# Mutating a minibinder against a bacterial sigma-70 family RNA polymerase sigma factor

Target sequence: MDEKELITKAKQGNKYCLNLLLQDNYKIVYGFLIKLTGDTHLSQDLVQETLLKATLNINKFKEECKFSTYLIQIAINTHKNYLRKNKIREKHDSLEIELSYNGESKIVNHLKFKEAIKYLQDMPYEKRTSFILKHYYGYSIEEISKILDVSQGTTKSRIHKTVKKLKDLLS

Starting binder: MSKYEINKEMLEKYEKKADELSRKKFDSNSEEERKRLQKELDKVDDEILYYLDKLGEADPEELSPEVKEFIYYQFNK

Backbone model:
């Protein structure tokens, strides 16, 4: 059963199809929240809340994007609301990269990786989110602008600045 | 100061203003204030787009191999 059929039946009240739809997208949403937050416990809580909100609001999904994109949009808003409610500074610990010291290595200098990781961790929430959406998930500038509710100029500038800085740090 | 350096400084000025307005919008609980801030952001965005074009930076650069490798290892894929 393809995604369009699952969405149609889920909107009609078919709980089995809704559960399959959510199961098919759980890993994508959780993986996104891990990359965004760097915190497994927070990400587990946020993914559960995201899927609950999607369940409650399935009839509001306009199907103008993939369901995974819709869930990512809900996840971003859920995370923003969490930060607002808890007055938490935007700070992420990215998942650590284990560098190999054995044999001939194509891996960039360990120190440069740590600097790049710190740059990502210290950057504002929306800049970091824009970079992840663009260069890990492959969303277009237009899609990212809609997901984050910001203009295309702002999206372009944020991503360009981040890429340029990472290029400097890793070169 | 070269024309390029002047345009770069203007871009950085408007980027900073956009960041400040975006932060205020994110922290705001008033829908009326958020709409007002969005109108200001739209005007600042026109300036950002203008100076991106002047600098020849309107299109994203393709990632270097070093940045691609970093993304892969940092995000565990």
């Amino acid at each position: 059963m393809d995604e369009k059929e699952l969405i149609t039946k889920a909107k009609q009240g078919n709980k089995y199809c809704l559960n399959l739809l959510l199961q098919d997208n759980y890993k994508i949403v959780y993986g996104f929240l891990i990359k965004l937050t760097g915190d497994t416990h927070l990400s587990q809580d946020l993914v559960q809340e995201t899927l609950l909100k999607a369940t409650l609001n399935i009839n509001k999904f306009k199907e103008e994007c993939k369901f995974s994109t819709y869930l990512i949009q809900i996840a971003i808003n859920t995370h923003k609301n969490y930060l607002r409610k808890n007055k938490i500074r935007e700070k992420h610990d990215s998942l650590e990269i284990e560098l190999s010291y054995n044999g001939e290595s194509k891996i960039v200098n360990h120190l440069k990786f740590k600097e790049a990781i710190k740059y990502l961790q210290d950057m504002p929430y929306e800049k970091r989110t824009s970079f992840i959406l663009k260069h890990y998930y492959g969303y277009s500038i237009e899609e990212i602008s809609k997901i984050l509710d910001v203009s295309q100029g702002t999206t372009k500038s944020r991503i360009h600045k981040t890429v340029k800085k990472l290029k400097d740090l890793l070169s | 100061m070269s024309k390029y350096e002047i345009n770069k400084e203007m871009l950085e000025k408007y980027e900073k203003k956009a960041d400040e307005l975006s932060r205020k919008k994110f922290d705001s609980n008033s829908e009326e204030e958020r709409k007002r801030l969005q109108k200001e952001l739209d005007k600042v965005d026109d300036e950002i787009l203008y100076y991106l074009d002047k600098l020849g930076e309107a299109d994203p650069e393709e990632l270097s191999p070093e940045v691609k490798e970093f993304i892969y290892y940092q995000f565990n894929k």

All structures and binding outcomes here were predicted by a model, and none were measured.

## Step 1: D45M and F75L

Binder Asp45 (helix 2) hydrogen-bonded to target Ser151 and the Gly153 and Thr154 backbone; binder Phe75 (helix 3) lay against target Lys35, Leu120, Ile132 and Tyr136. After these mutations, the binder was predicted to bind more loosely. It could not be placed reliably, possibly because leucine underfilled the ring's site.

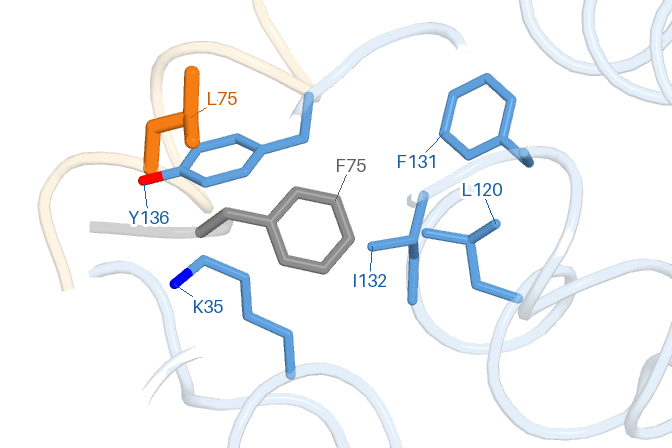
F75L, laid onto the earlier pose, near target Lys35, Leu120, Ile132 and Tyr136 (old side chain gray, new orange, target blue). Each close-up shows one of several predicted models, with close polar atoms joined by dashes; the text counts only contacts that most of the models share.

## Step 2: E15L and L52A

Binder Glu15 (helix 1) bonded to target Ser157 and Lys161; binder Leu52 (helix 2) touched that serine. Per the model, the pair probably impaired recognition. No dependable pose emerged; lost charge or lost bulk could have been responsible.

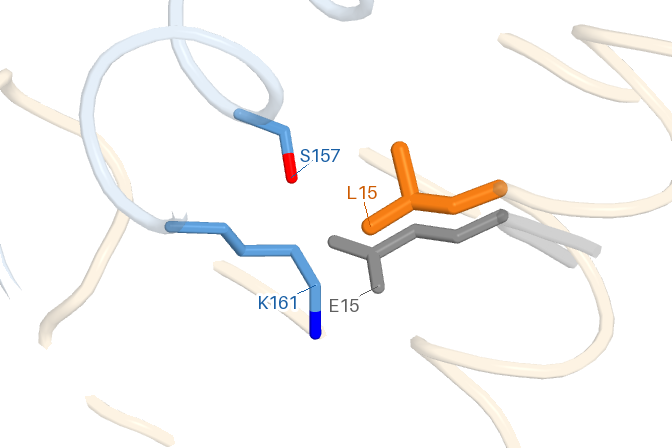
E15L near target Ser157 and Lys161.

## Step 3: D45L and K77T

Binder Asp45 held its hydrogen bonds around target Ser151, while the binder's terminal Lys77 grazed target Tyr136. As a variant of the current lead, this was a weaker predicted binder. Its placement was uncertain, leaving the cause open.

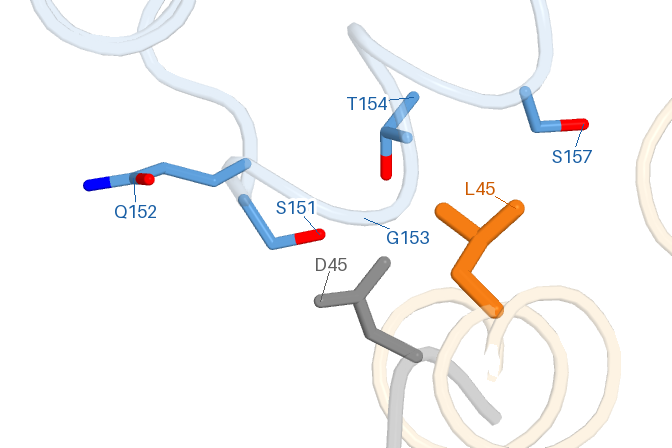
D45L near target Ser151, Gly153 and Thr154.

## Step 4: F26W and Q74N

Binder Phe26 (helix 1) rested on target Lys80, and binder Gln74 (helix 3) on target Ile117. The modelled interaction kept roughly the strength of the current lead, which stayed in place. Tryptophan additionally reached target Leu83 and Tyr125, while asparagine only brushed Ile117, so gain and loss may have cancelled.

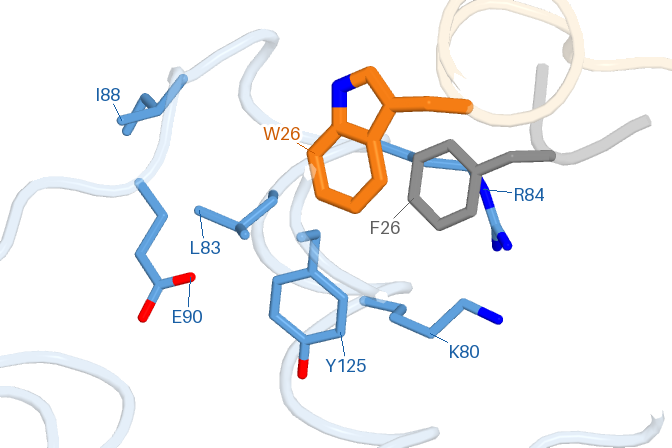
F26W near target Lys80, Leu83 and Tyr125.

## Step 5: F26W and D45M

Binder Phe26 again began against target Lys80, and binder Asp45 bonded around target Ser151. Predicted binding strength grew greatly, and this became the current lead. The pose shifted: tryptophan met target Lys80, Leu83, Glu90 and Tyr125, methionine met target Thr154 and Ser157, and binder Lys25 switched its salt bridge from target Asp149 to Glu126. Neither mutation had helped with its earlier partner, so the new seating may have needed both.

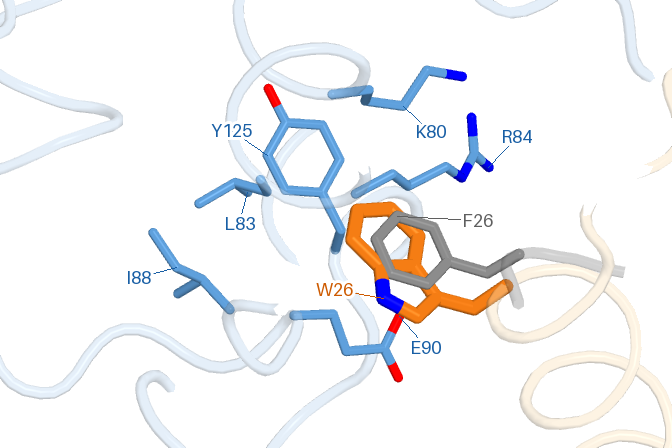
F26W, with the old binder laid onto the new pose, near target Lys80, Leu83, Glu90 and Tyr125.

## Step 6: D19K and Q74Y

Binder Asp19 (helix 1) had no steady partner; binder Gln74 touched target Ile117. Given these mutations, the model expected greatly diminished binding. No reliable pose formed; perhaps the added positive charge suited this lysine-rich target poorly.

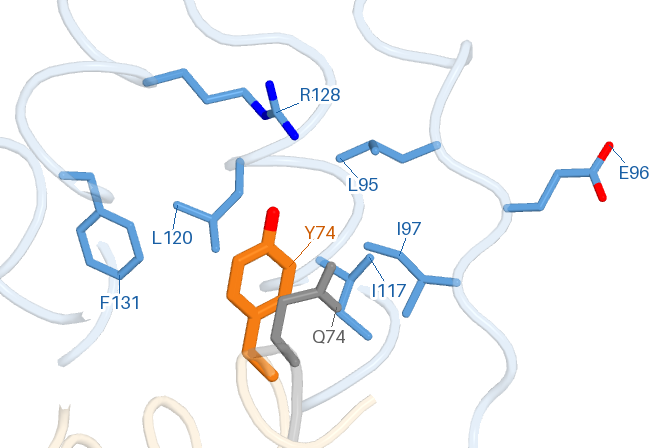
Q74Y near target Ile117, Leu120 and Phe131.

## Step 7: Q38E and F75L

Binder Gln38 (helix 2) touched target Val150, and binder Phe75 lay by target Leu120, Ile132 and Tyr136. After the change, predicted binding was far looser. As in step 1, the complex was ill-defined, hinting that position 75 needed its ring.

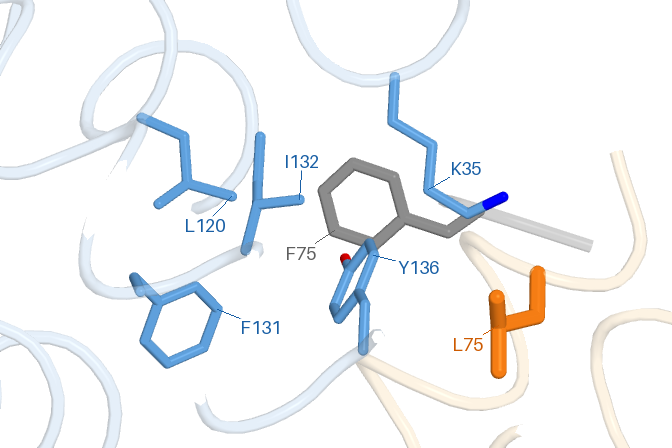
F75L near target Leu120, Ile132 and Tyr136.

## Step 8: I48L and L49T

In binder helix 2, Ile48 grazed target Ser157 and Leu49 covered target Gly153 and Lys156. Per the model, the mutations probably impaired recognition. Leu48 remained marginal, and Thr49 hydrogen-bonded to target Ser157, perhaps a poor trade for leucine's nonpolar cover.

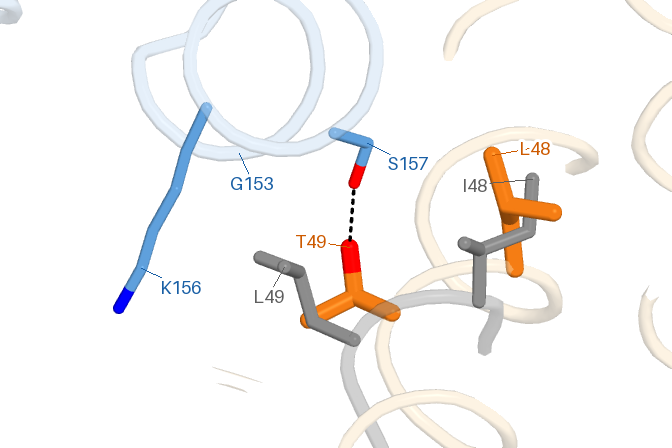
L49T and I48L near target Gly153, Lys156 and Ser157.

## Step 9: L49S and K77R

Binder Leu49 covered target Gly153 and Lys156; binder Lys77 hydrogen-bonded to the target Glu96 backbone. This variant was a much weaker predicted binder than the current lead. Serine only skimmed target Ser157 and arginine lost the backbone bond, so either could have contributed.

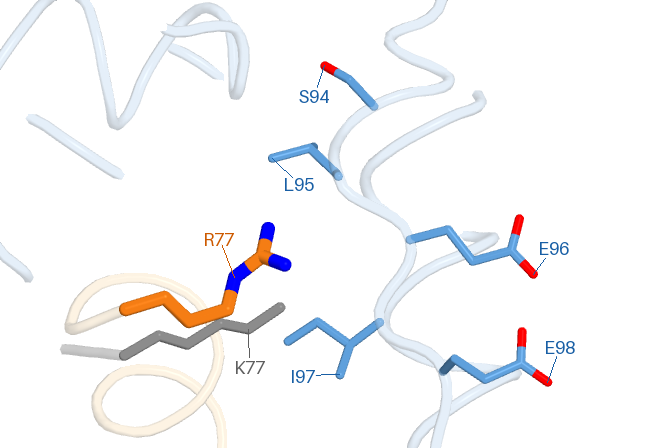
K77R near target Glu96 and Ile97.

## Step 10: A58K and Q74Y

Binder Ala58, in the loop after helix 2, grazed target His160; binder Gln74 touched target Ile117. The modelled interaction gained strength, and this became the current lead. Tyrosine spanned target Ile117 and Leu120, plausibly suiting that greasy patch, while lysine had no steady partner. Binder Asp19 gained a salt bridge to target Lys161. Tyr74's tolerance here cast suspicion on D19K in step 6.

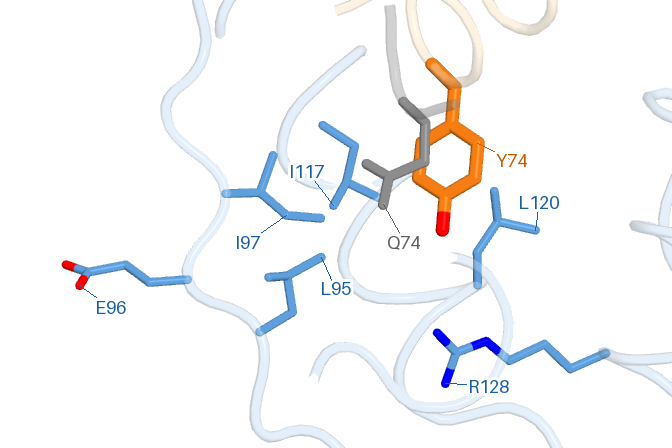
Q74Y near target Ile117 and Leu120.

## Step 11: V67F and I71N

In binder helix 3, Val67 contacted target Leu166 and Lys167, and Ile71 contacted target Phe131 and His135. Predicted binding strength shrank sharply. Phenylalanine spread to target Phe131, His135 and Val163, but binder Leu63 lost the latter two and Asn71 made only glancing contact. Crowding or misplaced polarity may have been the cost.

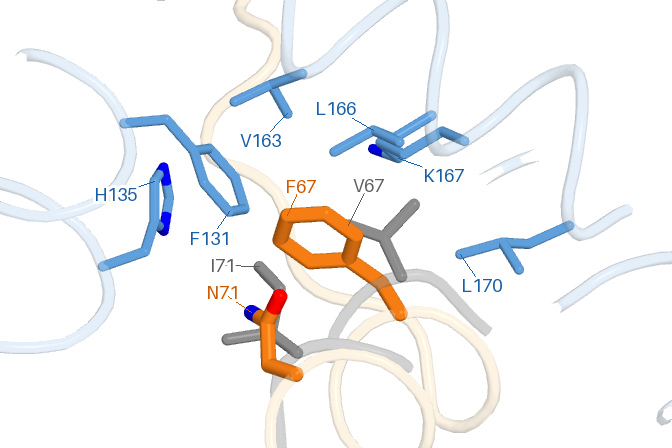
V67F and I71N near target Phe131, His135, Val163 and Leu166.

## Step 12: E15R and I71V

Binder Glu15 lay just within reach of target Lys161, and binder Ile71 sat against target Phe131 and His135. Given this pair, the model expected much poorer binding. The pose was unresolved; arginine might have repelled the lysine, or valine left a gap.

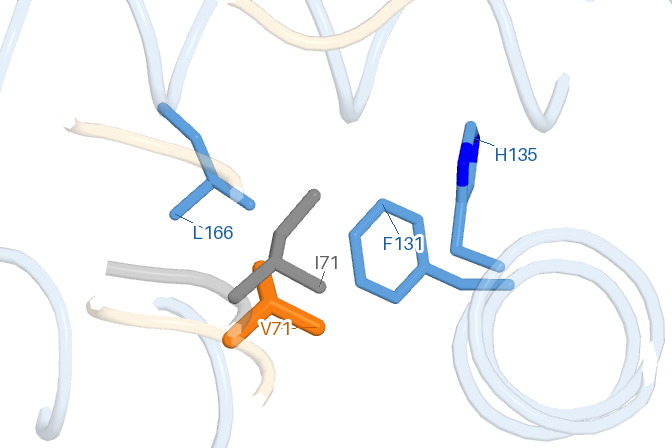
I71V near target Phe131 and His135.

## Step 13: L49N and E66Y

Binder Leu49 covered target Gly153, Lys156 and Ser157; binder Glu66 (helix 3) grazed target Leu170. After these mutations, modelled binding was looser. Tyrosine settled on target Leu170, and asparagine hydrogen-bonded to target Ser157 and the Gly153 backbone. Again, polar bonds seemed not to replace leucine, though the binder's Asp19 and Glu61 salt bridges also vanished.

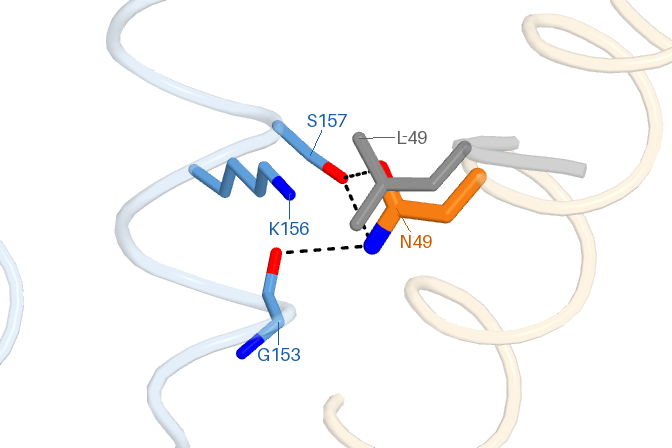
L49N near target Gly153, Lys156 and Ser157.

## Step 14: P60F and F70H

Binder Pro60 (loop) touched target His160; binder Phe70 (helix 3) nestled among target Phe113, Ala116, Ile117, Leu120, Leu166 and Leu170. Per the model, recognition was probably severely impaired. No trustworthy pose remained. Histidine may have been too polar for that pocket, or the loop may have needed proline's rigidity.

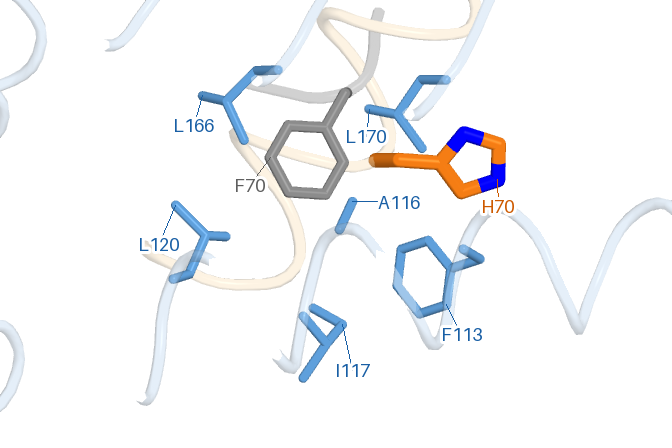
F70H among target Phe113, Ile117, Leu120, Leu166 and Leu170.

## Step 15: W26F and M45E

Binder Trp26 touched target Lys80, Leu83, Glu90 and Tyr125; binder Met45 touched target Thr154 and Ser157. This variant was a stronger predicted binder and became the current lead. Phenylalanine kept all but Glu90 and added a backbone hydrogen bond to target Arg84. Glutamate kept methionine's contacts, hydrogen-bonded to target Ser157 and formed a salt bridge with target Lys161, probably benefiting from combining length with charge. Binder Asp19 switched to target Lys127.

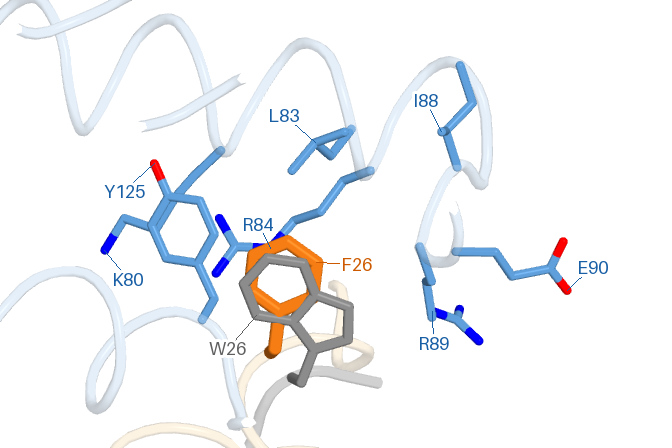
W26F near target Lys80, Leu83, Arg84 and Tyr125.

## Step 16: D19V and L63T

Binder Asp19 touched target Pro124 and paired with Lys127; binder Leu63 (loop) contacted target His135 and Val163. The modelled interaction lost much of the current lead's strength. Valine kept only Pro124 and threonine only Val163, so the missing salt bridge and reduced packing were both plausible causes.

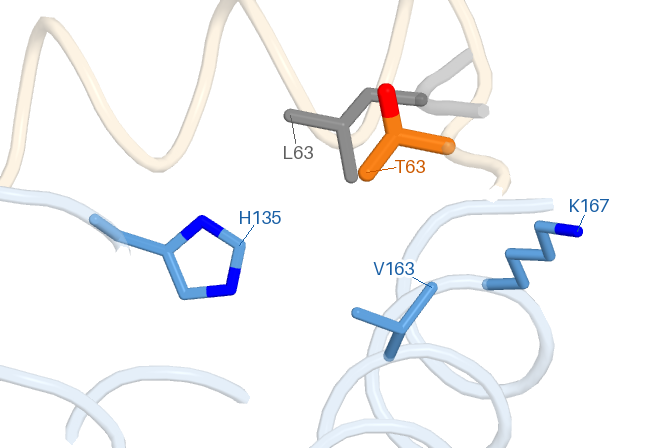
L63T near target His135 and Val163.

## Step 17: V67M and F75Y

Binder Val67 touched target Leu166 and Lys167; binder Phe75 touched target Lys35, Phe131, Ile132, His135 and Tyr136. Predicted binding strength fell steeply. Methionine added target Leu170, but tyrosine lost His135 and Tyr136, and binder Ile71 and Tyr74 also shed contacts. Extra bulk may have unsettled helix 3.

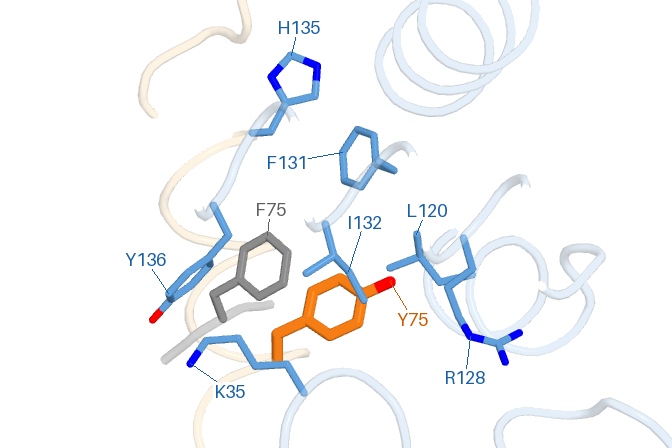
F75Y near target Phe131, Ile132, His135 and Tyr136.

## Step 18: R23E and D42F

Binder Arg23 (helix 1) touched target Pro124 and hydrogen-bonded to the Asp122 backbone; binder Asp42 (helix 2) hydrogen-bonded to target Thr154. Given these mutations, the model expected greatly diminished binding. The binder had no dependable placement, perhaps because neither replacement could reproduce those bonds.

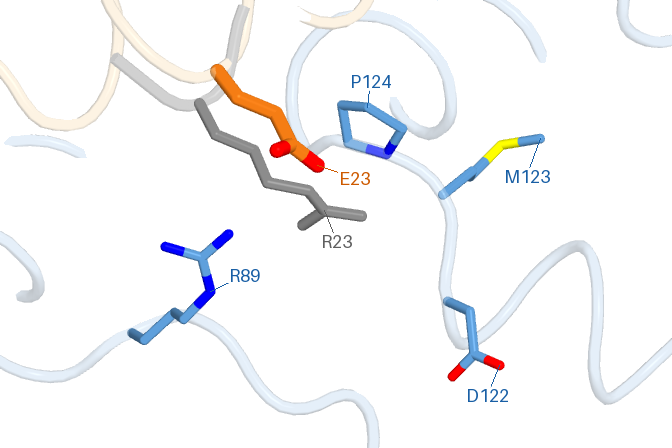
R23E near target Asp122 and Pro124.

## The final design

The best design came from step 15. It differed from the start by D45E, A58K and Q74Y, and had far stronger predicted binding and a confidently modelled interface.

Final binder: MSKYEINKEMLEKYEKKADELSRKKFDSNSEEERKRLQKELDKVEDEILYYLDKLGEKDPEELSPEVKEFIYYYFNK

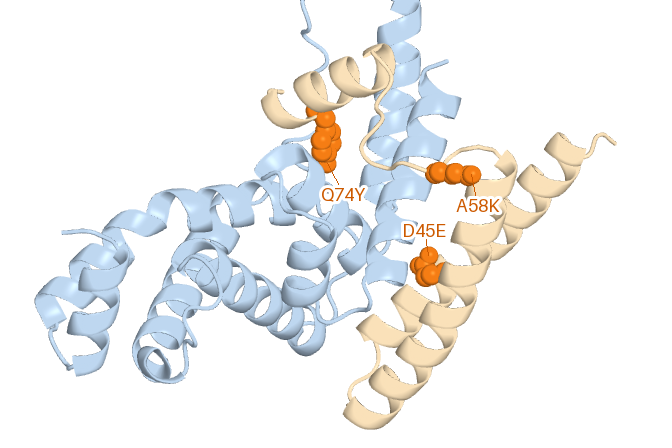
The final complex, with the target pale blue, the binder pale orange and side chains differing from the start as orange spheres.

## What the predictions favored

Mutations came in pairs, so these preferences are inferences. The predictions favored a closely fitted, largely nonpolar face on binder helix 3 and its preceding loop: Phe70 in the target pocket around Phe113, Leu120 and Leu166, Tyr74 over target Ile117 and Leu120, and Leu63, Val67, Ile71 and Phe75 along target Phe131, His135, Val163 and Leu166.

Elsewhere, they favored an aromatic ring at binder position 26 against target Lys80, Leu83 and Tyr125, and leucine at 49 over target Gly153 and Lys156. Binder Glu45 and Asp19 supplied acids for target Lys161 and Lys127, while binder Arg23 and Asp42 supplied hydrogen bonds.

The changes to avoid, judging by the variants with weaker predicted binding, were positive charge at binder 15 or 19, smaller or more polar residues at 49, 63, 70 or 71, extra bulk at 67, and leucine or tyrosine in place of Phe75.